Side-chain replacements in a minibinder against a Lentisphaerota helix-turn-helix protein

The starting design is a helical minibinder of 79 residues, set against a helix-turn-helix protein from Lentisphaerota. All structures here are computer models, and all binding outcomes are predictions drawn from them, not measurements.

Target: MKTDKELKIEVKQFATNIDRLAAEQKAARKARLEAPENAEAVERIQSAMEIAEQLYKARKEANITQKELAERLNTSQAAIARMERGRLNLTIQTVIRYAAACGKKVAIL

Starting design: MSEEDIDIIVNSMARLIDVDEDRLSSRILDMLKRLRKRLRKDGEKTLAKLKEAFKKAEETGSIEPLYDEDIFGEELEDN

Modelled complex:
């Protein structure tokens, strides 16, 4: 068991390390976003994140876990987690299958 | 682990994720809520897992290890 002082030092060291990583990520992200050739890619990323948020909400409303959904879709829990982060180019078929497993339908309004 | 220590950890993770995702979605807010519960339950063990994930992130140049589900716990455990 660590003392309260030892633990507090460890906690502050961890947070400092995370903030350093965040600063590195911010610089790298800024460089990519400021490149004018990336404007369409940025819009696609933002749209993918919006879709991922709706998928997450659909699963939560269905009250099922990522593991259960993965079983329904014959895939891994890790694949579900990646879909829900919005970092994958999801096919419309994948979005429809995901939504259907949560009892939802996909619509263009 | 004190509430101050927990706040320091959770806020630093929130700042990193905010940079990576450009916003804190409902999914991320739920993840941070589970992390806080895990830190209250067993803060030293949870911090050790976070430190291991940070080390992997440095070694790979990717923050993916910091999204490890083993750190945040199962979503329905929090019912």
């Amino acid at each position: 068991m660590k003392t309260d002082k030892e633990l507090k030092i460890e906690v502050k060291q961890f947070a400092t390390n995370i903030d350093r990583l965040a600063a590195e990520q911010k610089a790298a992200r800024k460089a990519r976003l400021e490149a004018p050739e990336n404007a369409e890619a940025v819009e696609r990323i933002q749209s993918a994140m919006e879709i991922a948020e709706q998928l997450y909400k659909a699963r939560k409303e269905a009250n099922i876990t990522q593991k259960e959904l993965a079983e329904r879709l014959n895939t891994s829990q890790a694949a579900i987690a990646r879909m829900e982060r919005g970092r994958l180019n999801l096919t419309i078929q994948t979005v429809i299958r995901y939504a259907a497993a949560c009892g939802k339908k996909v619509a263009i309004l | 682990m004190s509430e101050e220590d927990i706040d320091i950890i959770v806020n630093s993770m929130a700042r990193l994720i905010d940079v990576d995702e450009d916003r804190l979605s409902s999914r991320i807010l739920d993840m941070l809520k589970r992390l806080r519960k895990r830190l209250r339950k067993d803060g030293e063990k949870t911090l050790a897992k976070l430190k291991e994930a940070f080390k992997k992130a440095e070694e790979t140049g990717s923050i993916e290890p910091l999204y490890d589900e083993d750190i945040f716990g199962e979503e329905l455990e929090d019912n």

Binder helices 1, 3 and 4 gather around the target's helical N-terminal stretch. There the binder's Ile9, Met13, Leu16, Leu47, Leu50, Phe54, Ile63 and Leu66 cover a nonpolar strip formed by target Val11, Phe14, Ile18 and Leu21. Salt bridges flank it, including one from binder Arg15 to target Asp19. Binder helix 2 meets a more polar patch, where Ser26, Arg27 and Asp30 face the target's Glu53, Tyr56, Glu84 and Arg85.

Each variant is built on the incumbent, the best design so far, and compared with it. Replacements are always in the binder.

Variant 1. S12A ranks about level with the starting design. Ser12, in binder helix 1, rests against target Ala15 and Ile18, and alanine keeps both contacts. A small side chain seems to suffice here, with or without a hydroxyl. The replacement is not kept.

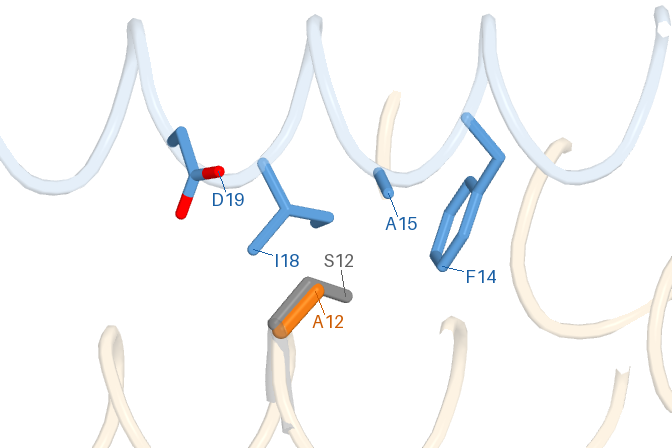
S12A beside target Phe14, Ala15, Ile18 and Asp19, with the old side chain in gray, the new one in orange and the target's residues in blue. Throughout, dashed lines are the polar contacts of just the one model drawn; the text counts only contacts that most of the models share.

Variant 2. D20W/R23Y leaves predicted binding essentially unchanged. In binder helix 1, Asp20 gives up a salt bridge with target Arg87, and the tryptophan lies against target Gln25 instead. In the following loop, tyrosine settles on target Met49, which Arg23 only grazed. Binder Ile63 and Leu66 lose their hold on the target, so gains and losses may cancel. The incumbent stays.

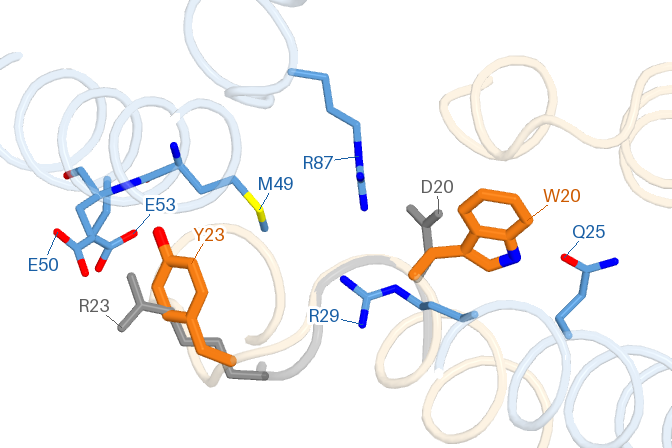
D20W/R23Y with target Gln25, Arg29, Met49, Glu50, Glu53 and Arg87.

Variant 3. With V19A, the ranking hardly moves. Val19 of binder helix 1 leans on target Gln25 and Lys26, while the smaller alanine meets Ala22 and Lys26. Valine's extra methyl groups apparently add little among these partly polar neighbors. The starting design remains the incumbent.

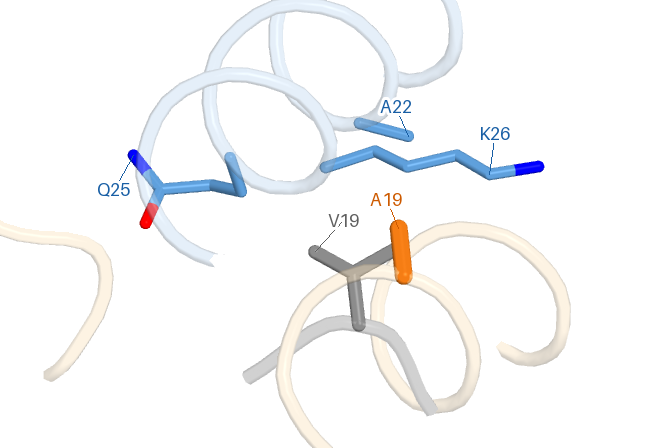
V19A near target Ala22, Gln25 and Lys26.

Variant 4. R15I/R27Q is predicted to diminish binding. Isoleucine in binder helix 1 cannot maintain Arg15's salt bridge with target Asp19 and only brushes target Ala22. In helix 2, glutamine stays against target Tyr56 and Glu84 but loses Arg27's contact with Arg85 and its hydrogen bond to the Glu84 backbone. Both replacements remove a positive charge and a polar link, so either could be responsible. The pair is dropped.

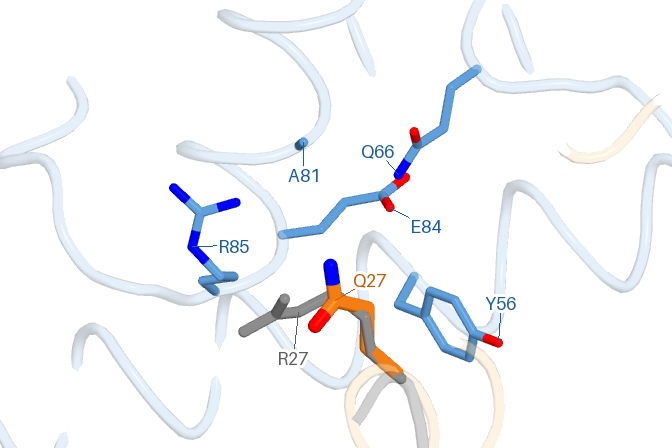
R27Q among target Tyr56, Gln66, Ala81, Glu84 and Arg85.

Variant 5. D22Q/D30V ranks much like the incumbent. Asp22, in the loop after binder helix 1, forms a salt bridge with target Arg29, whereas glutamine touches target Met49. Valine in helix 2 loses Asp30's hydrogen bond and contact with target Tyr56. New salt bridges, from binder Arg27 to target Glu53 and from binder Glu64 to target Arg87, may compensate. Neither replacement is retained.

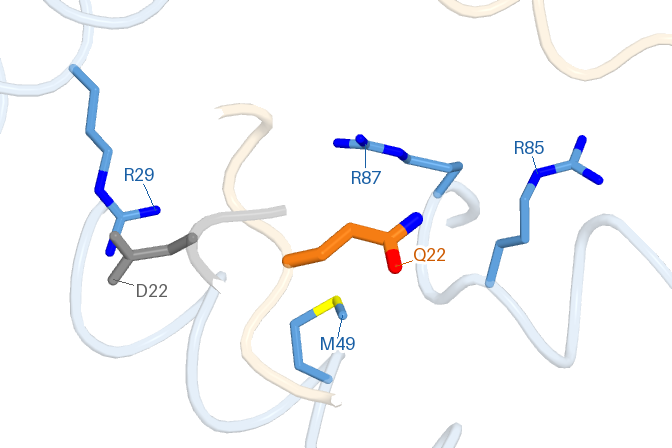
D22Q with target Arg29, Met49, Arg85 and Arg87.

Variant 6. L50V/E64M ranks worse. The shorter valine in binder helix 3 still reaches target Phe14, but the packing around it shifts: binder Ile9 and Met13 leave Phe14, and Met13 also leaves target Ile18. In helix 4, methionine trades Glu64's salt bridge with target Arg85 for simple contact with Arg87. The cost could lie in the disturbed nonpolar strip, the missing charge pair or both. The incumbent holds.

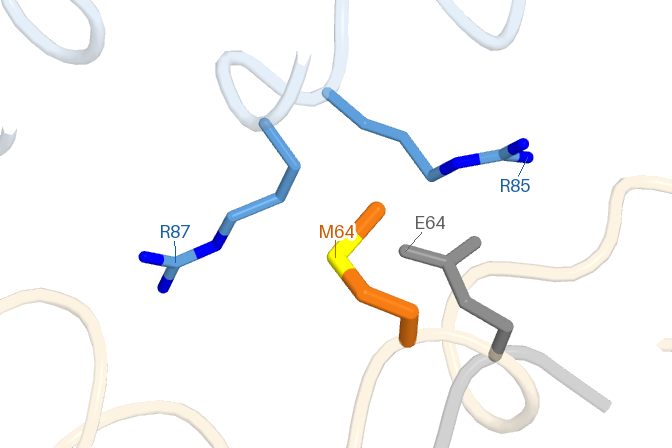
E64M beside target Arg85 and Arg87.

Variant 7. R27K makes no appreciable difference to predicted binding. Lysine in binder helix 2 has fewer neighbors than arginine, yet it still lies against target Tyr56 and donates a hydrogen bond to the backbone of target Glu84. This suggests that a long, positively charged donor is what suits the position. Arg27 stays.

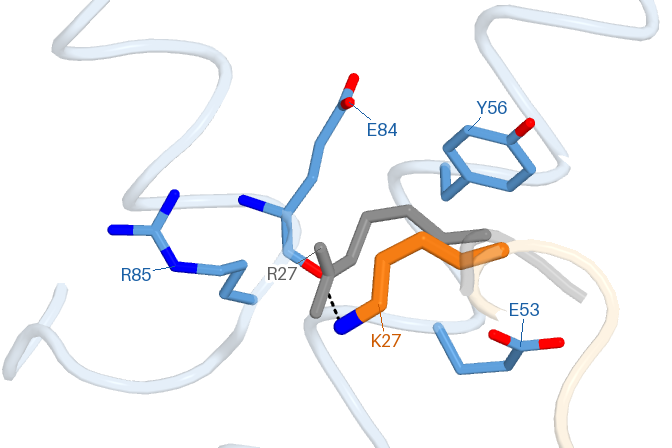
R27K with target Glu53, Tyr56, Glu84 and Arg85.

Variant 8. D22G is predicted to boost binding. The binder's loop loses its salt bridge with target Arg29, which glycine only skims, and no new contact appears. The contacts therefore do not explain the gain. Glycine can adopt backbone angles that strain other residues, so it may ease the turn out of helix 1. This variant becomes the incumbent.

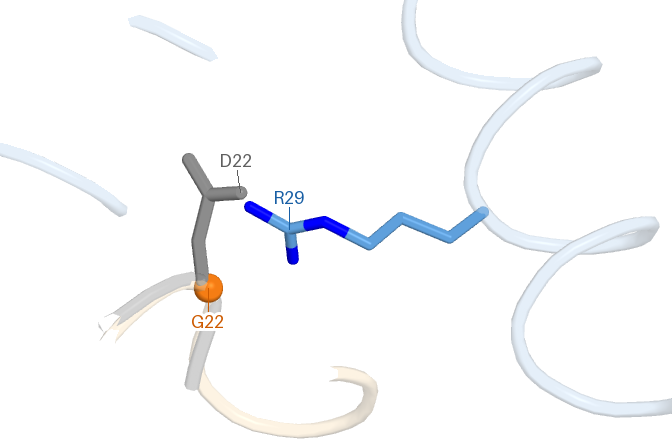
D22G next to target Arg29.

Variant 9. L66F/F72Y ranks worse than the new incumbent. Phenylalanine in binder helix 4 keeps Leu66's contact with target Ile18 and adds Leu21, but binder Phe54 loses Ile18 and binder Leu47 loses target Val11. Loop position 72 makes no lasting contact with the target as either residue. The ring at position 66 may crowd a well-filled surface, though an effect of the tyrosine cannot be excluded. Both are discarded.

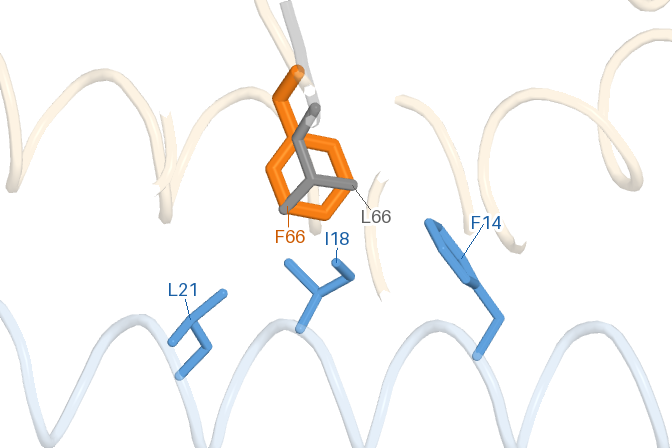
L66F against target Phe14, Ile18 and Leu21.

Variant 10. Predicted binding diminishes with E21S. At the end of binder helix 1, Glu21 lies against target Met49, while serine is only in glancing contact with Met49 and Arg29. The likely loss is reach, since glutamate's methylene groups can rest on a methionine. Serine also lacks a negative charge to complement the target's nearby arginines. Glu21 is kept.

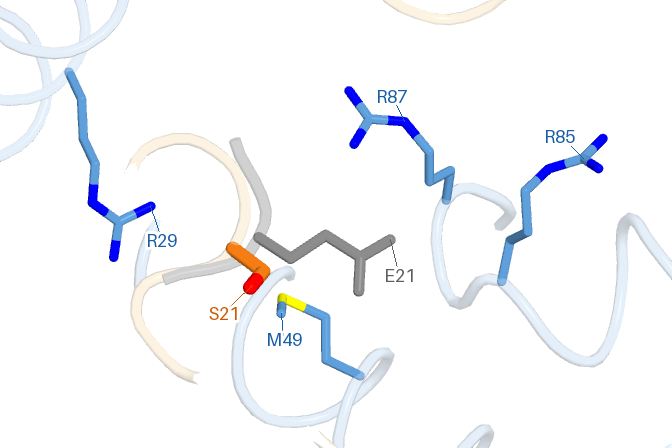
E21S near target Arg29, Met49, Arg85 and Arg87.

Variant 11. D30S/E69S ranks worse. Serine in binder helix 2 loses Asp30's hydrogen bond to target Tyr56 and scarcely reaches the ring. In the loop after helix 4, the other serine gives up Glu69's faint contact with target Gln77 and Ala81. Variant 5 also lost the Tyr56 bond without a net penalty, so that loss alone is an uncertain explanation. The incumbent is unchanged.

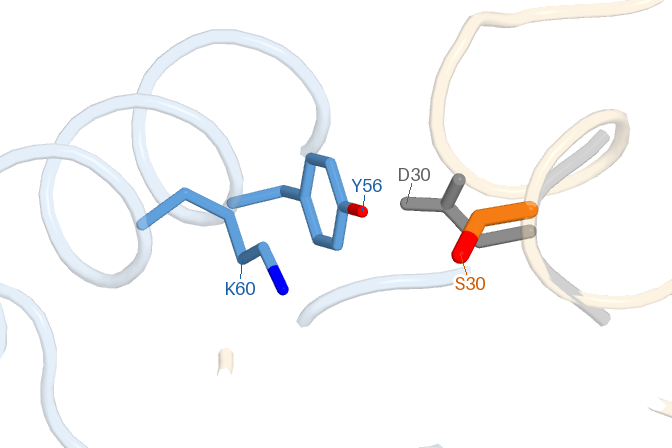
D30S beside target Tyr56 and Lys60.

Variant 12. R27I is predicted to diminish binding. Isoleucine in binder helix 2 touches target Tyr56, Glu84 and Arg85 as arginine does, and it even removes a close approach of like charges with Arg85. However, it cannot hydrogen-bond to the Glu84 backbone. Lysine kept that bond and ranked level, while glutamine lost it in a pair that ranked worse, so the bond or the positive charge probably matters more than packing. Arg27 remains.

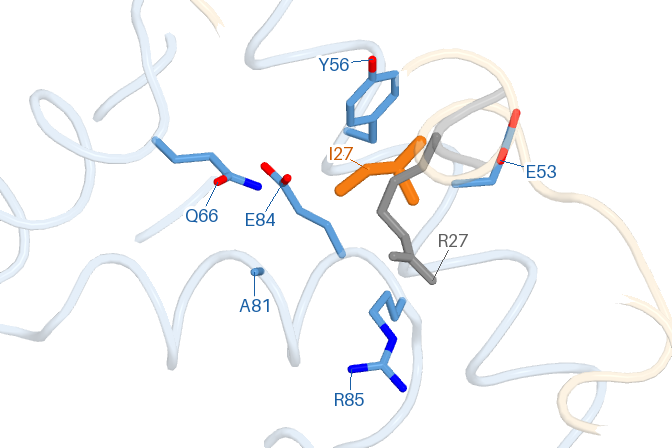
R27I among target Glu53, Tyr56, Gln66, Ala81, Glu84 and Arg85.

Variant 13. R15K/V19A ranks better. In binder helix 1, lysine preserves the salt bridge with target Asp19, and alanine adds target Ala22 to valine's contacts with Gln25 and Lys26. Binder Ser12 gains a hydrogen bond to Asp19, and binder Glu75 gains bonds to the backbone of target Gln66 and Lys67. The trimmer side chains may let the helix sit more snugly. V19A alone was neutral on the starting design and R15K is untested alone, so the credit belongs to the pair. Both join D22G in the new incumbent.

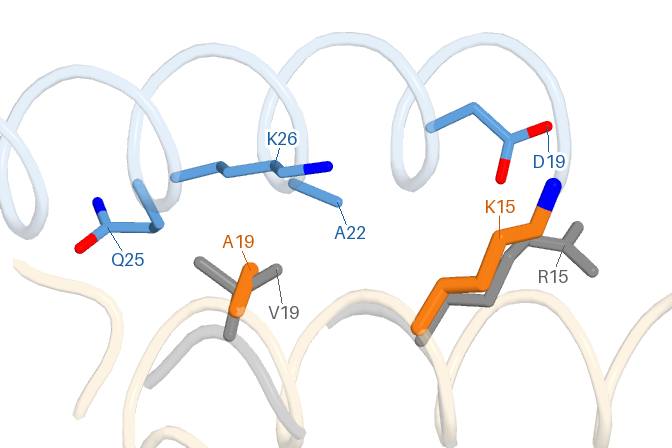
R15K/V19A with target Asp19, Ala22, Gln25 and Lys26.

Variant 14. E21S, now on this incumbent, ranks worse. Here binder Glu21 both rests on target Met49 and forms a salt bridge with target Arg87. Serine loses the bridge and makes only marginal contact with Met49. The same result on two backgrounds supports a preference for a long, acidic side chain, and Glu21 stays.

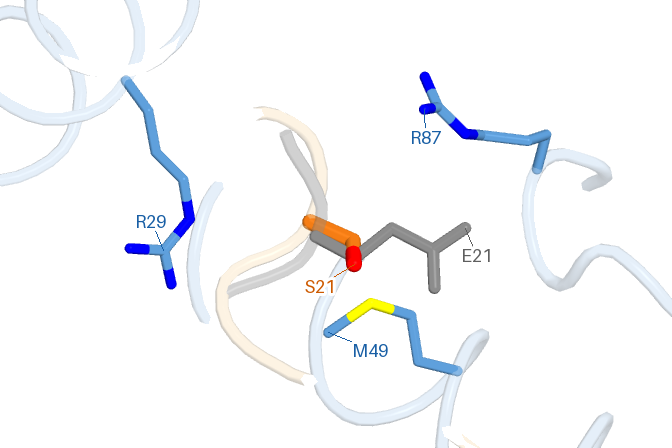
E21S with target Arg29, Met49 and Arg87.

Variant 15. I63V is predicted to bind about as well as the incumbent. Valine in binder helix 4 meets target Leu21 and Gln25 just as isoleucine does. Either branched nonpolar residue appears able to cover this end of the strip. Ile63 is retained.

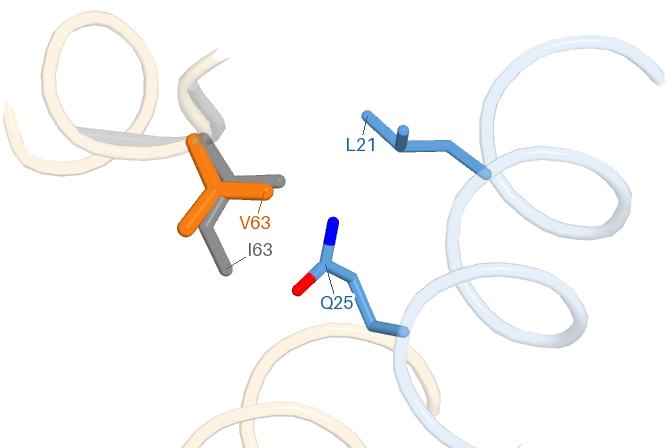
I63V against target Leu21 and Gln25.

Variant 16. With S25G, the design ranks worse. Position 25, in the loop leading into binder helix 2, only grazes target Glu53 before and after, so its own contacts do not explain the decline. Farther away, binder Glu75 loses its hydrogen bonds to the backbone of target Gln66 and Lys67. Serine often caps the start of a helix, and glycine may leave this one less well anchored. The replacement is set aside.

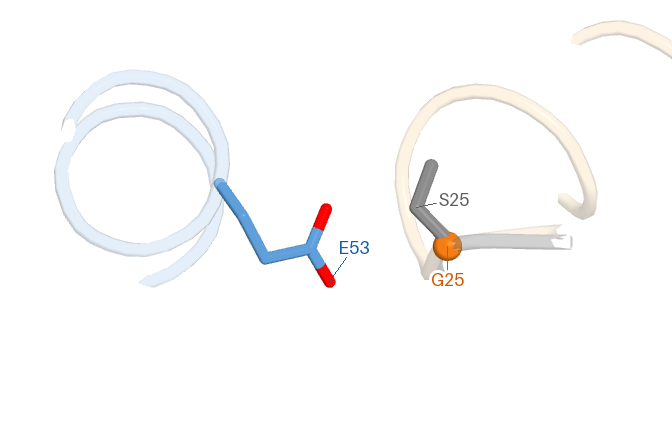
S25G near target Glu53.

Variant 17. I8L ranks on a par with the incumbent. Leucine in binder helix 1 keeps Ile8's contact with target Val11 and extends to target Lys12 and Ala15. The added contact brings no predicted benefit, perhaps because it lies at the rim of the strip. Ile8 stays.

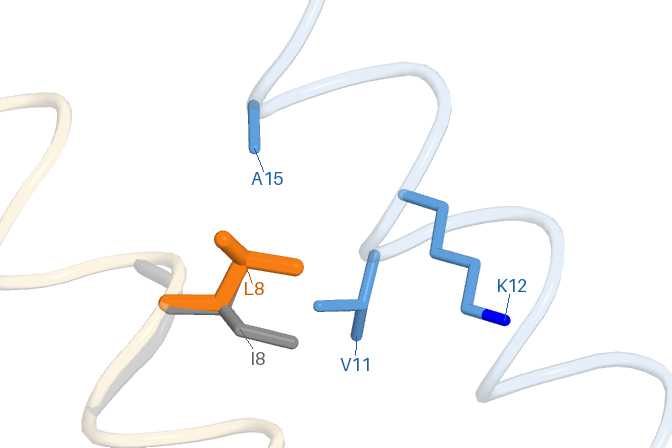
I8L beside target Val11, Lys12 and Ala15.

The best design overall is variant 13, which carries R15K/V19A/D22G. It ranks far better than the starting design, and its interface is predicted with confidence.

Final design: MSEEDIDIIVNSMAKLIDADEGRLSSRILDMLKRLRKRLRKDGEKTLAKLKEAFKKAEETGSIEPLYDEDIFGEELEDN

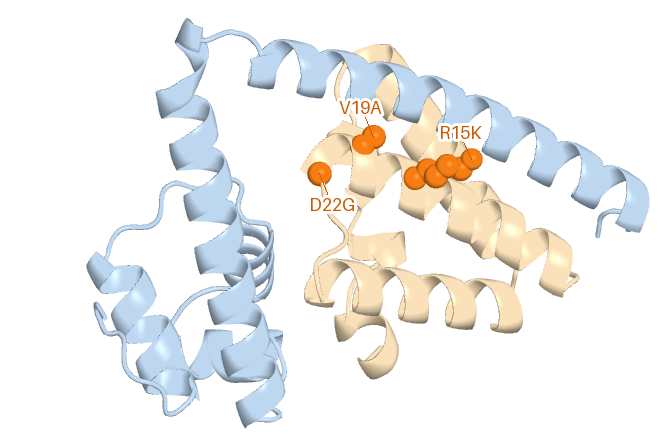
The whole final complex, with the target in pale blue, the binder in pale orange and the side chains that differ from the start as orange spheres.

The predictions favor a binder that covers the target's Val11, Phe14, Ile18 and Leu21 with well-fitted nonpolar side chains, supplied here by positions 9, 13, 16, 47, 50, 54, 63 and 66. Conservative replacements are tolerated at the edges, at binder positions 8 and 63. Shrinking Leu50 or enlarging Leu66 looks risky, although each was tested only with a second replacement.

Around that strip, the models favor a long, positively charged donor at binder position 27 for the backbone of target Glu84, and glutamate at 21 for target Met49 and Arg87. Lysine at 15, paired with target Asp19, does well together with alanine at 19. The binder's loop prefers glycine at 22 but serine over glycine at 25.

The clearest things to avoid are isoleucine at 27, serine at 21 and glycine at 25. The paired variants also argue, less firmly, against removing the charges at binder positions 15 and 64, or at 30 and 69 together. Extra contacts alone are a poor guide to predicted binding on this target, and even a salt bridge, like the one to target Arg29, can be dispensable.